Side-chain swaps in a minibinder against a LuxR-related regulator

The target was a LuxR C-terminal-related transcriptional regulator from Desulfovibrio, possibly a single domain of it.

Target sequence: MGFTPRGKEVFLLIIEGLSNRQIAEQLSISPSAVKRHREKMLLQNRCTSMMELVAKYLRLCELHDSGLSHETLFPR

Starting binder sequence: SEEVKRAILRILTNLRKRLKAAKRRRSTAMIRKVLREAKILEKVIEEMRAGDDPDFKAMLKKIREFIAYAQSEIDRLA

Modelled complex:
């Protein structure tokens, strides 16, 4: 999965269930910037919705627990 | 894995909250969006159930009940 460093922070907070406003507050950025990070990560990962991206993440997390490389989840 | 299970349960909690808000607003568009997302989650859980984990089986039952309820709310408002 492809993320910028700030995009990864946004994504993990989405997984934790935070709203755009809560994410913006926690990261000290605007809600508009959160929206732009969400749009960018969808493009980077060729997903049309955030739930589709989350589904890909969950599948990769489960494969990682079965012994696949950590690099697959969060390439550097 | 326990990390995946916790994430699924958080997502389900958020879907329930969003359905409640959609019902208050009587917005079938919001309910339909929640329903689409729930169906994506159902597919993920179905794939993970193949590993004989009873927790995924229970989660599958929960998401299917949620989907049925959300659909009935659409039908009621339509």
């Amino acid at each position: 999965m492809g993320f910028t460093p700030r995009g990864k922070e946004v994504f993990l907070l989405i997984i934790e269930g935070l709203s755009n406003r809560q994410i913006a507050e926690q990261l000290s950025i605007s809600p508009s910037a959160v929206k732009r990070h969400r749009e960018k990560m969808l493009l980077q990962n060729r997903c049309t919705s955030m739930m589709e991206l989350v589904a890909k993440y969950l599948r990769l997390c489960e494969l990682h627990d079965s012994g696949l490389s950590h690099e697959t989840l969060f390439p550097r | 894995s326990e990390e995946v299970k916790r994430a699924i349960l958080r997502i389900l909690t958020n879907l329930r909250k969003r359905l409640k808000a959609a019902k208050r607003r009587r917005s079938t568009a919001m309910i339909r969006k929640v329903l689409r997302e729930a169906k994506i989650l159902e597919k993920v859980i179905e794939e993970m159930r193949a590993g004989d984990d009873p927790d995924f089986k229970a989660m599958l039952k929960k998401i299917r009940e949620f989907i049925a309820y959300a659909q009935s709310e659409i039908d009621r408002l339509a």

All structures were computed, and the effect of each swap was inferred from those predictions rather than measured.

The first candidate carried E37->L and E47->K, and was predicted to bind far less readily than the starting design. On the binder's second helix, E37 had rested against target M51 and E47 had formed a salt bridge with target R59. The altered binder could not be placed with confidence. A lysine facing an arginine was a plausible liability, but its share could not be separated from that of the leucine. The starting design remained the current lead.

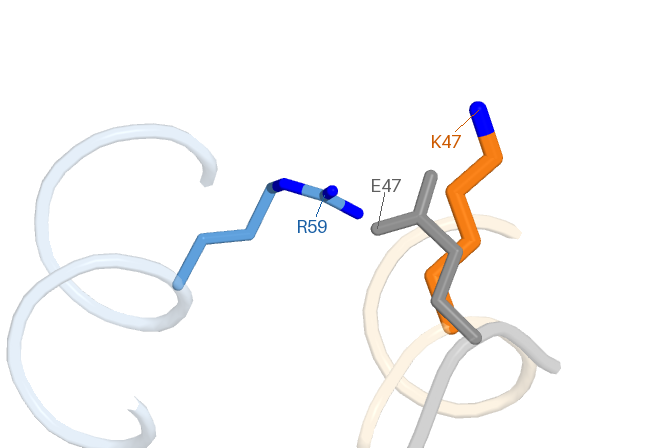
Binder swap E47->K is shown beside target R59, with the old side chain gray, the new one orange and target residues blue. Throughout, dashed lines are the polar contacts of just the one model drawn; the discussion ignores those that don't recur across predictions.

For V4->I, on the first helix, the computed verdict was far worse. Binder V4 had packed against target C61, and isoleucine kept that contact while also reaching target E62. The position may have had little room for extra bulk, although the contacts alone did not explain so large a loss.

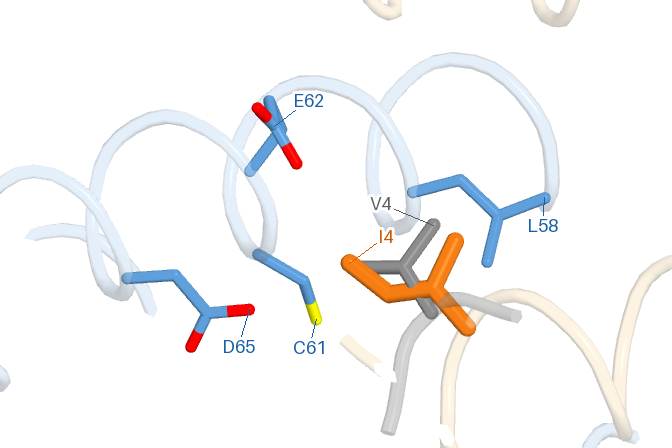
Binder swap V4->I is shown among target L58, C61, E62 and D65.

Together, R10->K and E37->L made predicted binding far weaker. Binder R10 had lain against target E16, and binder E37 against target M51, but the candidate had no reliable pose to compare. It kept the positive charge at position 10 and removed the negative one at 37. Either swap could have been responsible.

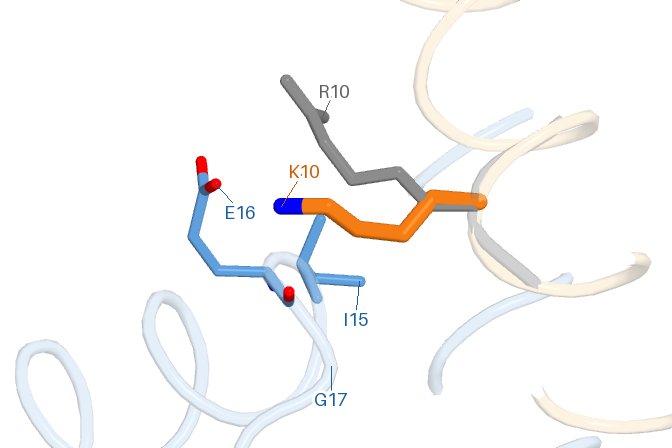
Binder swap R10->K is shown near target I15, E16 and G17, with the candidate laid onto the earlier design's pose.

The modelled effect of E37->Q with I40->E was strongly negative. Both original side chains had touched target M51, and without them no dependable arrangement emerged. Replacing isoleucine with a carboxylate beside a methionine probably cost nonpolar packing, though that swap was not tested alone.

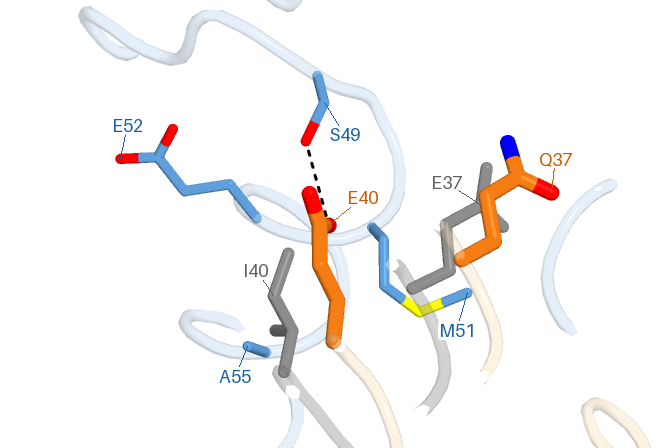
Binder swaps I40->E and E37->Q are shown with target S49, M51, E52 and A55.

Once the binder acquired R10->E and E47->S, the complex was expected to be far less stable. Its geometry was uncertain, but the starting pose suggested reasons. Glutamate at binder position 10 would face the like charge of target E16, and serine at 47 could not keep the salt bridge to target R59.

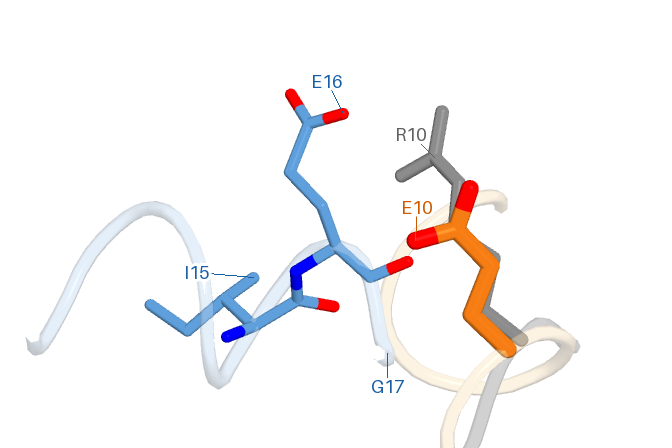
Binder swap R10->E is shown with target I15, E16 and G17.

On its own, E37->V greatly weakened predicted affinity. Binder E37 had leaned on target M51, and with valine the binder found no convincing placement. A nonpolar residue might seem a natural partner for methionine, so the contact did not explain the result. Valine's branching next to the backbone, which is often unfavorable in a helix, may have contributed.

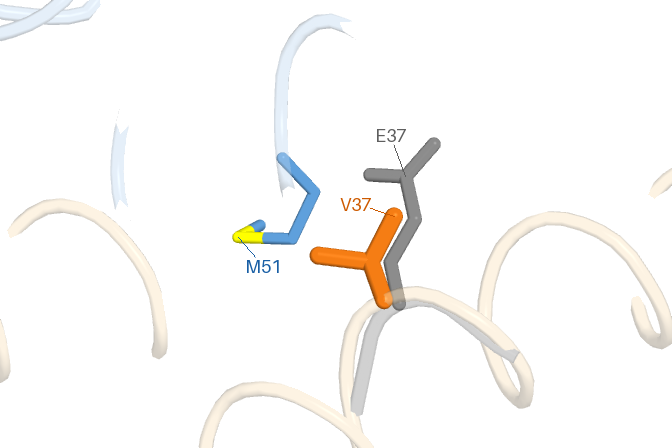
Binder swap E37->V is shown beside target M51, with the candidate superimposed on the earlier design's pose.

Bearing R10->K, I11->Q and E37->G, the binder was predicted to bind more readily. Binder K10 lay against target E16, as arginine had. Binder I11 had touched target M51, whereas Q11 hydrogen-bonded to the backbone of target I14 and I15 and packed against target V54. Binder G37 only grazed M51, but binder L15 and L41 now closed on that methionine.

A glutamine amide can satisfy exposed backbone groups as isoleucine cannot, and removing the side chain at 37 may have let the leucines approach. Neither idea was tested in isolation, but glutamate at 37 was evidently dispensable in this setting. The candidate became the current lead, and all three swaps were carried forward.

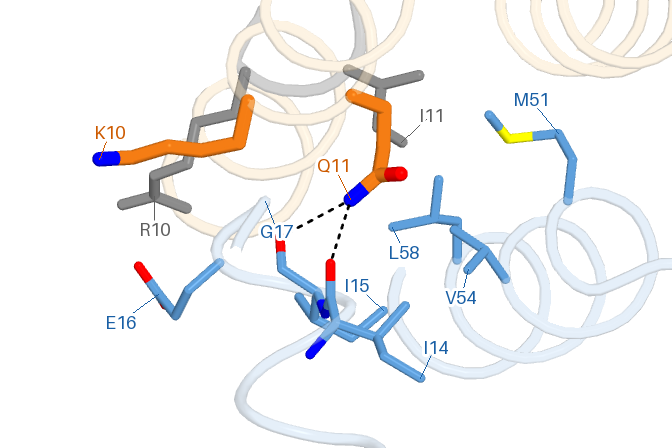
Binder swaps I11->Q and R10->K are shown with target I14, I15, E16, G17, M51, V54 and L58.

For A7->V, the computed verdict was better. Binder A7, on the first helix, had scarcely reached target I15 and L58, while valine packed against both. Its added methyl groups probably filled a nonpolar gap that alanine had left open. Because the swap came alone, the gain could be assigned to it, and V7 joined the current lead.

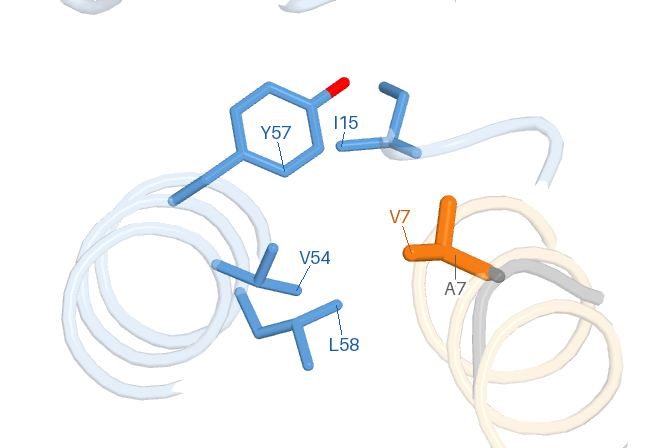
Binder swap A7->V is shown among target I15, V54, Y57 and L58.

The swap V4->W made predicted binding far weaker. In the current lead, binder V4 touched both L58 and C61 of the target, but tryptophan retained only C61. Taken with the earlier isoleucine result, this suggested a site suited to a compact side chain, where more nonpolar surface did not mean a closer fit.

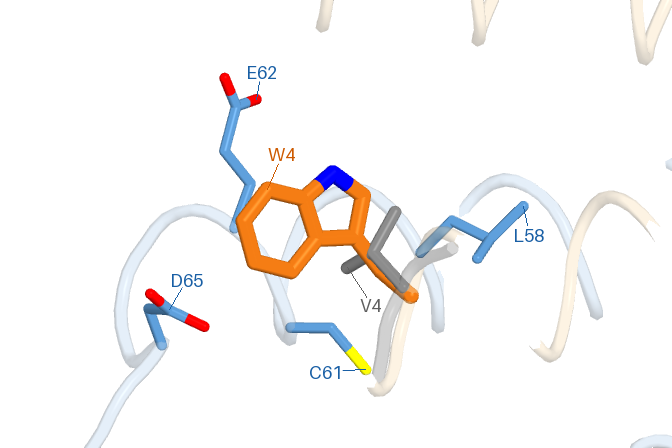
Binder swap V4->W is shown with target L58, C61, E62 and D65.

The modelled effect of E47->A was negative. Alanine gave up the salt bridge to target R59 and made no persistent contact in its place, while binder Q11 lost a contact it had with target M51 in the current lead. The charge pair therefore appeared to contribute, although its removal was less damaging than the enlargements at position 4.

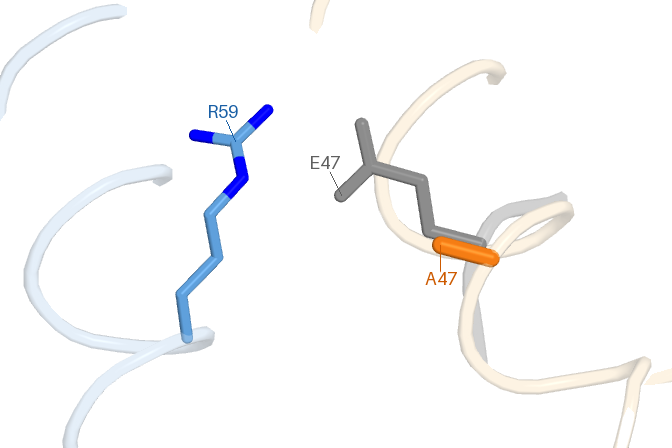
Binder swap E47->A is shown beside target R59.

With M48->W in the binder, the complex was expected to be far less stable. Binder M48, on the second helix, had lain across target L58 and E62, and tryptophan touched only E62. A flexible methionine could presumably bend toward the leucine in a way that a broad, rigid ring could not.

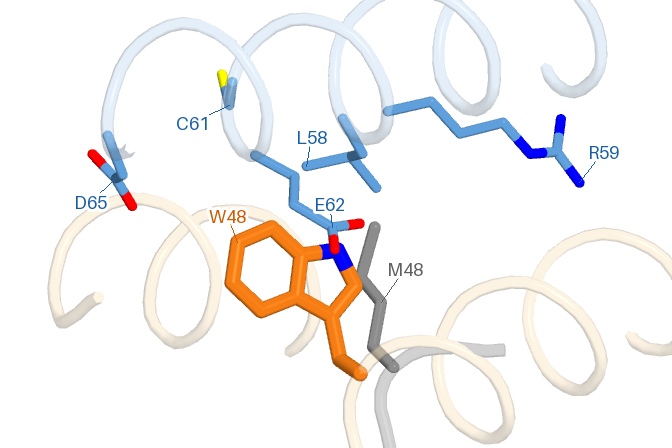
Binder swap M48->W is shown with target L58, R59, C61, E62 and D65.

The combination of E3->I, L15->F and V44->E sharply lowered predicted affinity. Binder E3 had hydrogen-bonded to target Y57, whereas isoleucine merely brushed target Y57 and C61. Binder F15 stayed on target M51, as leucine had. Binder V44 had packed against target A55 and L58, and glutamate kept A55 but exchanged L58 for a salt bridge to target R59. Neither that bridge nor a new contact between binder V4 and target E62 offset the damage. Putting a charge on a nonpolar patch was a likely cost, though the three swaps could not be disentangled.

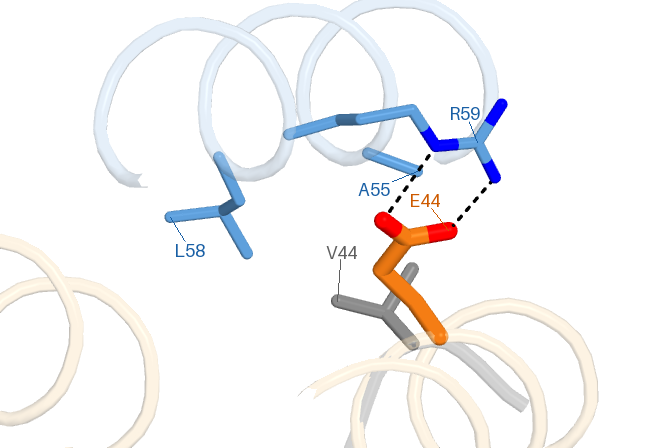
Binder swap V44->E is shown with target A55, L58 and R59.

Carrying V44->W, the binder was predicted to bind far less readily. Tryptophan kept valine's contacts with target A55 and L58, extended to target R59 and E62, and hydrogen-bonded to the A55 backbone. Elsewhere, binder V4 reached target E62, but binder M48 came away from target L58. The ring may have made its own contacts at the expense of its neighbor's fit.

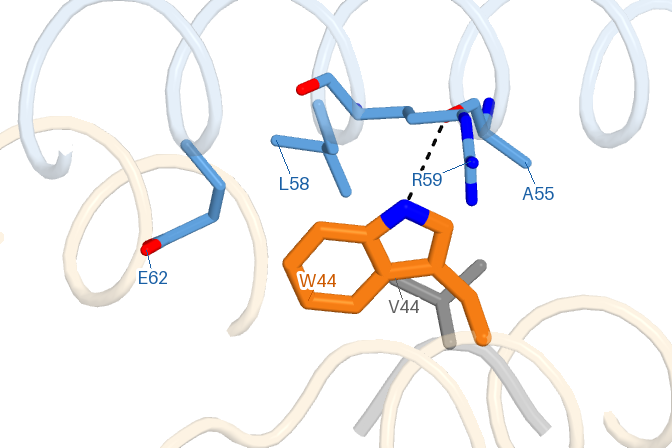
Binder swap V44->W is shown among target A55, L58, R59 and E62.

For E47->K alone, the computed verdict was worse. The salt bridge to target R59 gave way to a close approach of positive charges, and binder E3 lost its hydrogen bond to target Y57. Since alanine had also fallen short here, the simplest reading was that R59 favored an acidic partner.

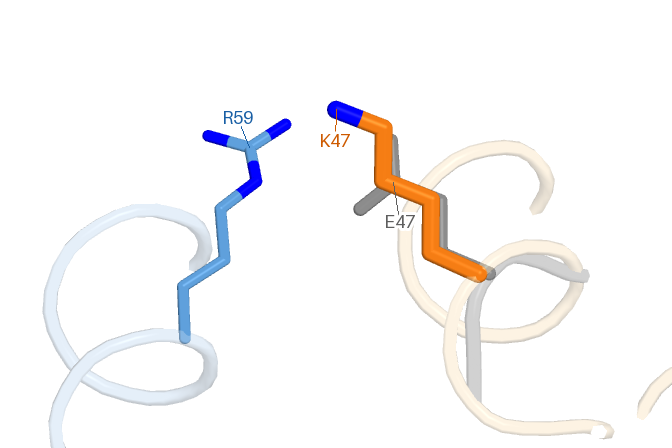
Binder swap E47->K is shown next to target R59.

The pair Q11->E and L41->P made predicted binding far weaker, leaving no trustworthy pose. Binder Q11 had bonded to the backbone of target I14 and I15 and touched target M51 and V54, while binder L41 had also rested on M51. Charged glutamate resembles glutamine in shape but cannot donate hydrogen bonds to backbone carbonyls, and proline tends to disrupt a helix. Either change might have sufficed.

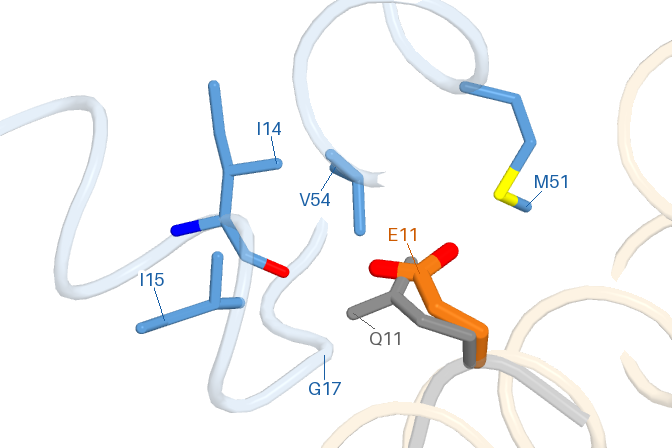
Binder swap Q11->E is shown with target I14, I15, G17, M51 and V54, with the candidate laid onto the earlier design's pose.

The modelled effect of E3->R with N14->A was positive. Near the start of the first helix, binder R3 traded glutamate's hydrogen bond to target Y57 for packing against target C61 and a salt bridge with target D65. Binder A14, like the asparagine before it, hardly met target G17. Binder V4 gained contact with target E62, and binder Q11 lost its contact with target M51. The new charge pair was the most visible explanation, but alanine's preference for helices might also have helped. Both swaps entered the current lead.

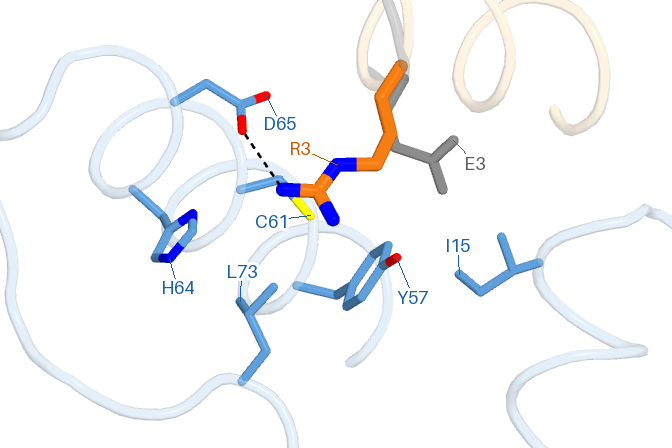
Binder swap E3->R is shown with target I15, Y57, C61, H64, D65 and L73.

When the binder took on V7->E and I40->H, the complex was expected to be far less stable. Binder V7 had packed against target I15 and L58, and binder I40 against target M51 and E52, whereas the candidate's position was unresolved. Burying a carboxylate between nonpolar side chains would probably be costly, and histidine may have been a poor substitute for isoleucine.

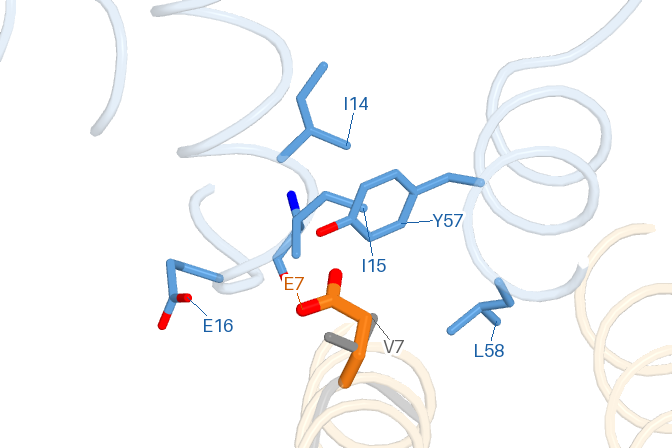
Binder swap V7->E is shown near target I14, I15, E16, Y57 and L58, with the candidate superimposed on the earlier design's pose.

The set V7->P, I40->S and M48->N weakened predicted affinity, and the binder adopted a different pose. Binder position 7 moved from target I15 and L58 to A55 and R59. Position 40 left target M51 and E52 and only skimmed I15, E16 and G17. Position 48 left target L58 and E62 to hydrogen-bond with target R38 and lie against M50 and M51. Losing nonpolar anchors while placing proline in a helix probably undermined the original arrangement, and the swaps were not kept.

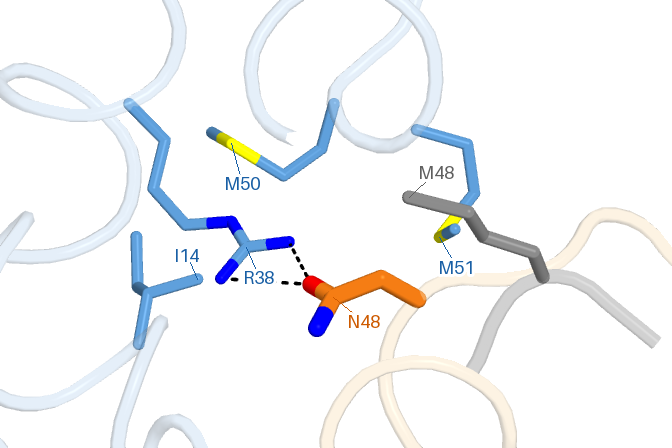
Binder swap M48->N is shown with target I14, R38, M50 and M51, with the old binder laid onto the new pose.

The best design overall combined E3->R, A7->V, R10->K, I11->Q, N14->A and E37->G. It was predicted to bind far better than the starting design, and its interface was modelled with confidence.

Final binder sequence: SERVKRVILKQLTALRKRLKAAKRRRSTAMIRKVLRGAKILEKVIEEMRAGDDPDFKAMLKKIREFIAYAQSEIDRLA

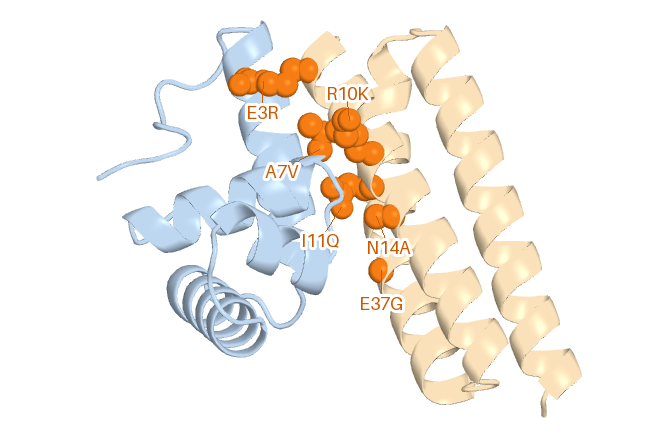
The whole final complex is shown with the target pale blue, the binder pale orange and the side chains that differ from the start as orange spheres.

The predictions favored a binder that covered the target's nonpolar surface with modestly sized aliphatic side chains. Binder V7, I8, V44 and M48 gathered around target L58, with V7 also reaching target I15 and V44 reaching target A55. Binder L15, I40 and L41 met target M51, and a compact V4 sat against target C61 and E62. Valine at 7 was the only gain traced to a single swap, while glycine at 37 and alanine at 14 were favored only as parts of combinations.

Around that core, the favored design matched the target's polar groups. A neutral amide at binder position 11 bonded to the backbone of target I14 and I15. Basic binder residues faced target acids, R3 pairing with D65 and both R6 and K10 with E16, while acidic binder E47 paired with target R59. Binder S1 added hydrogen bonds to target E62 and D65.

The predictions disfavored enlarging binder position 4, placing tryptophan at 44 or 48, putting valine at 37, and removing or reversing the charge at 47. On the less direct evidence of combined swaps, they also disfavored acids at 10 and 11, polar or charged residues at 7, 40, 44 and 48, and proline within either contacting helix.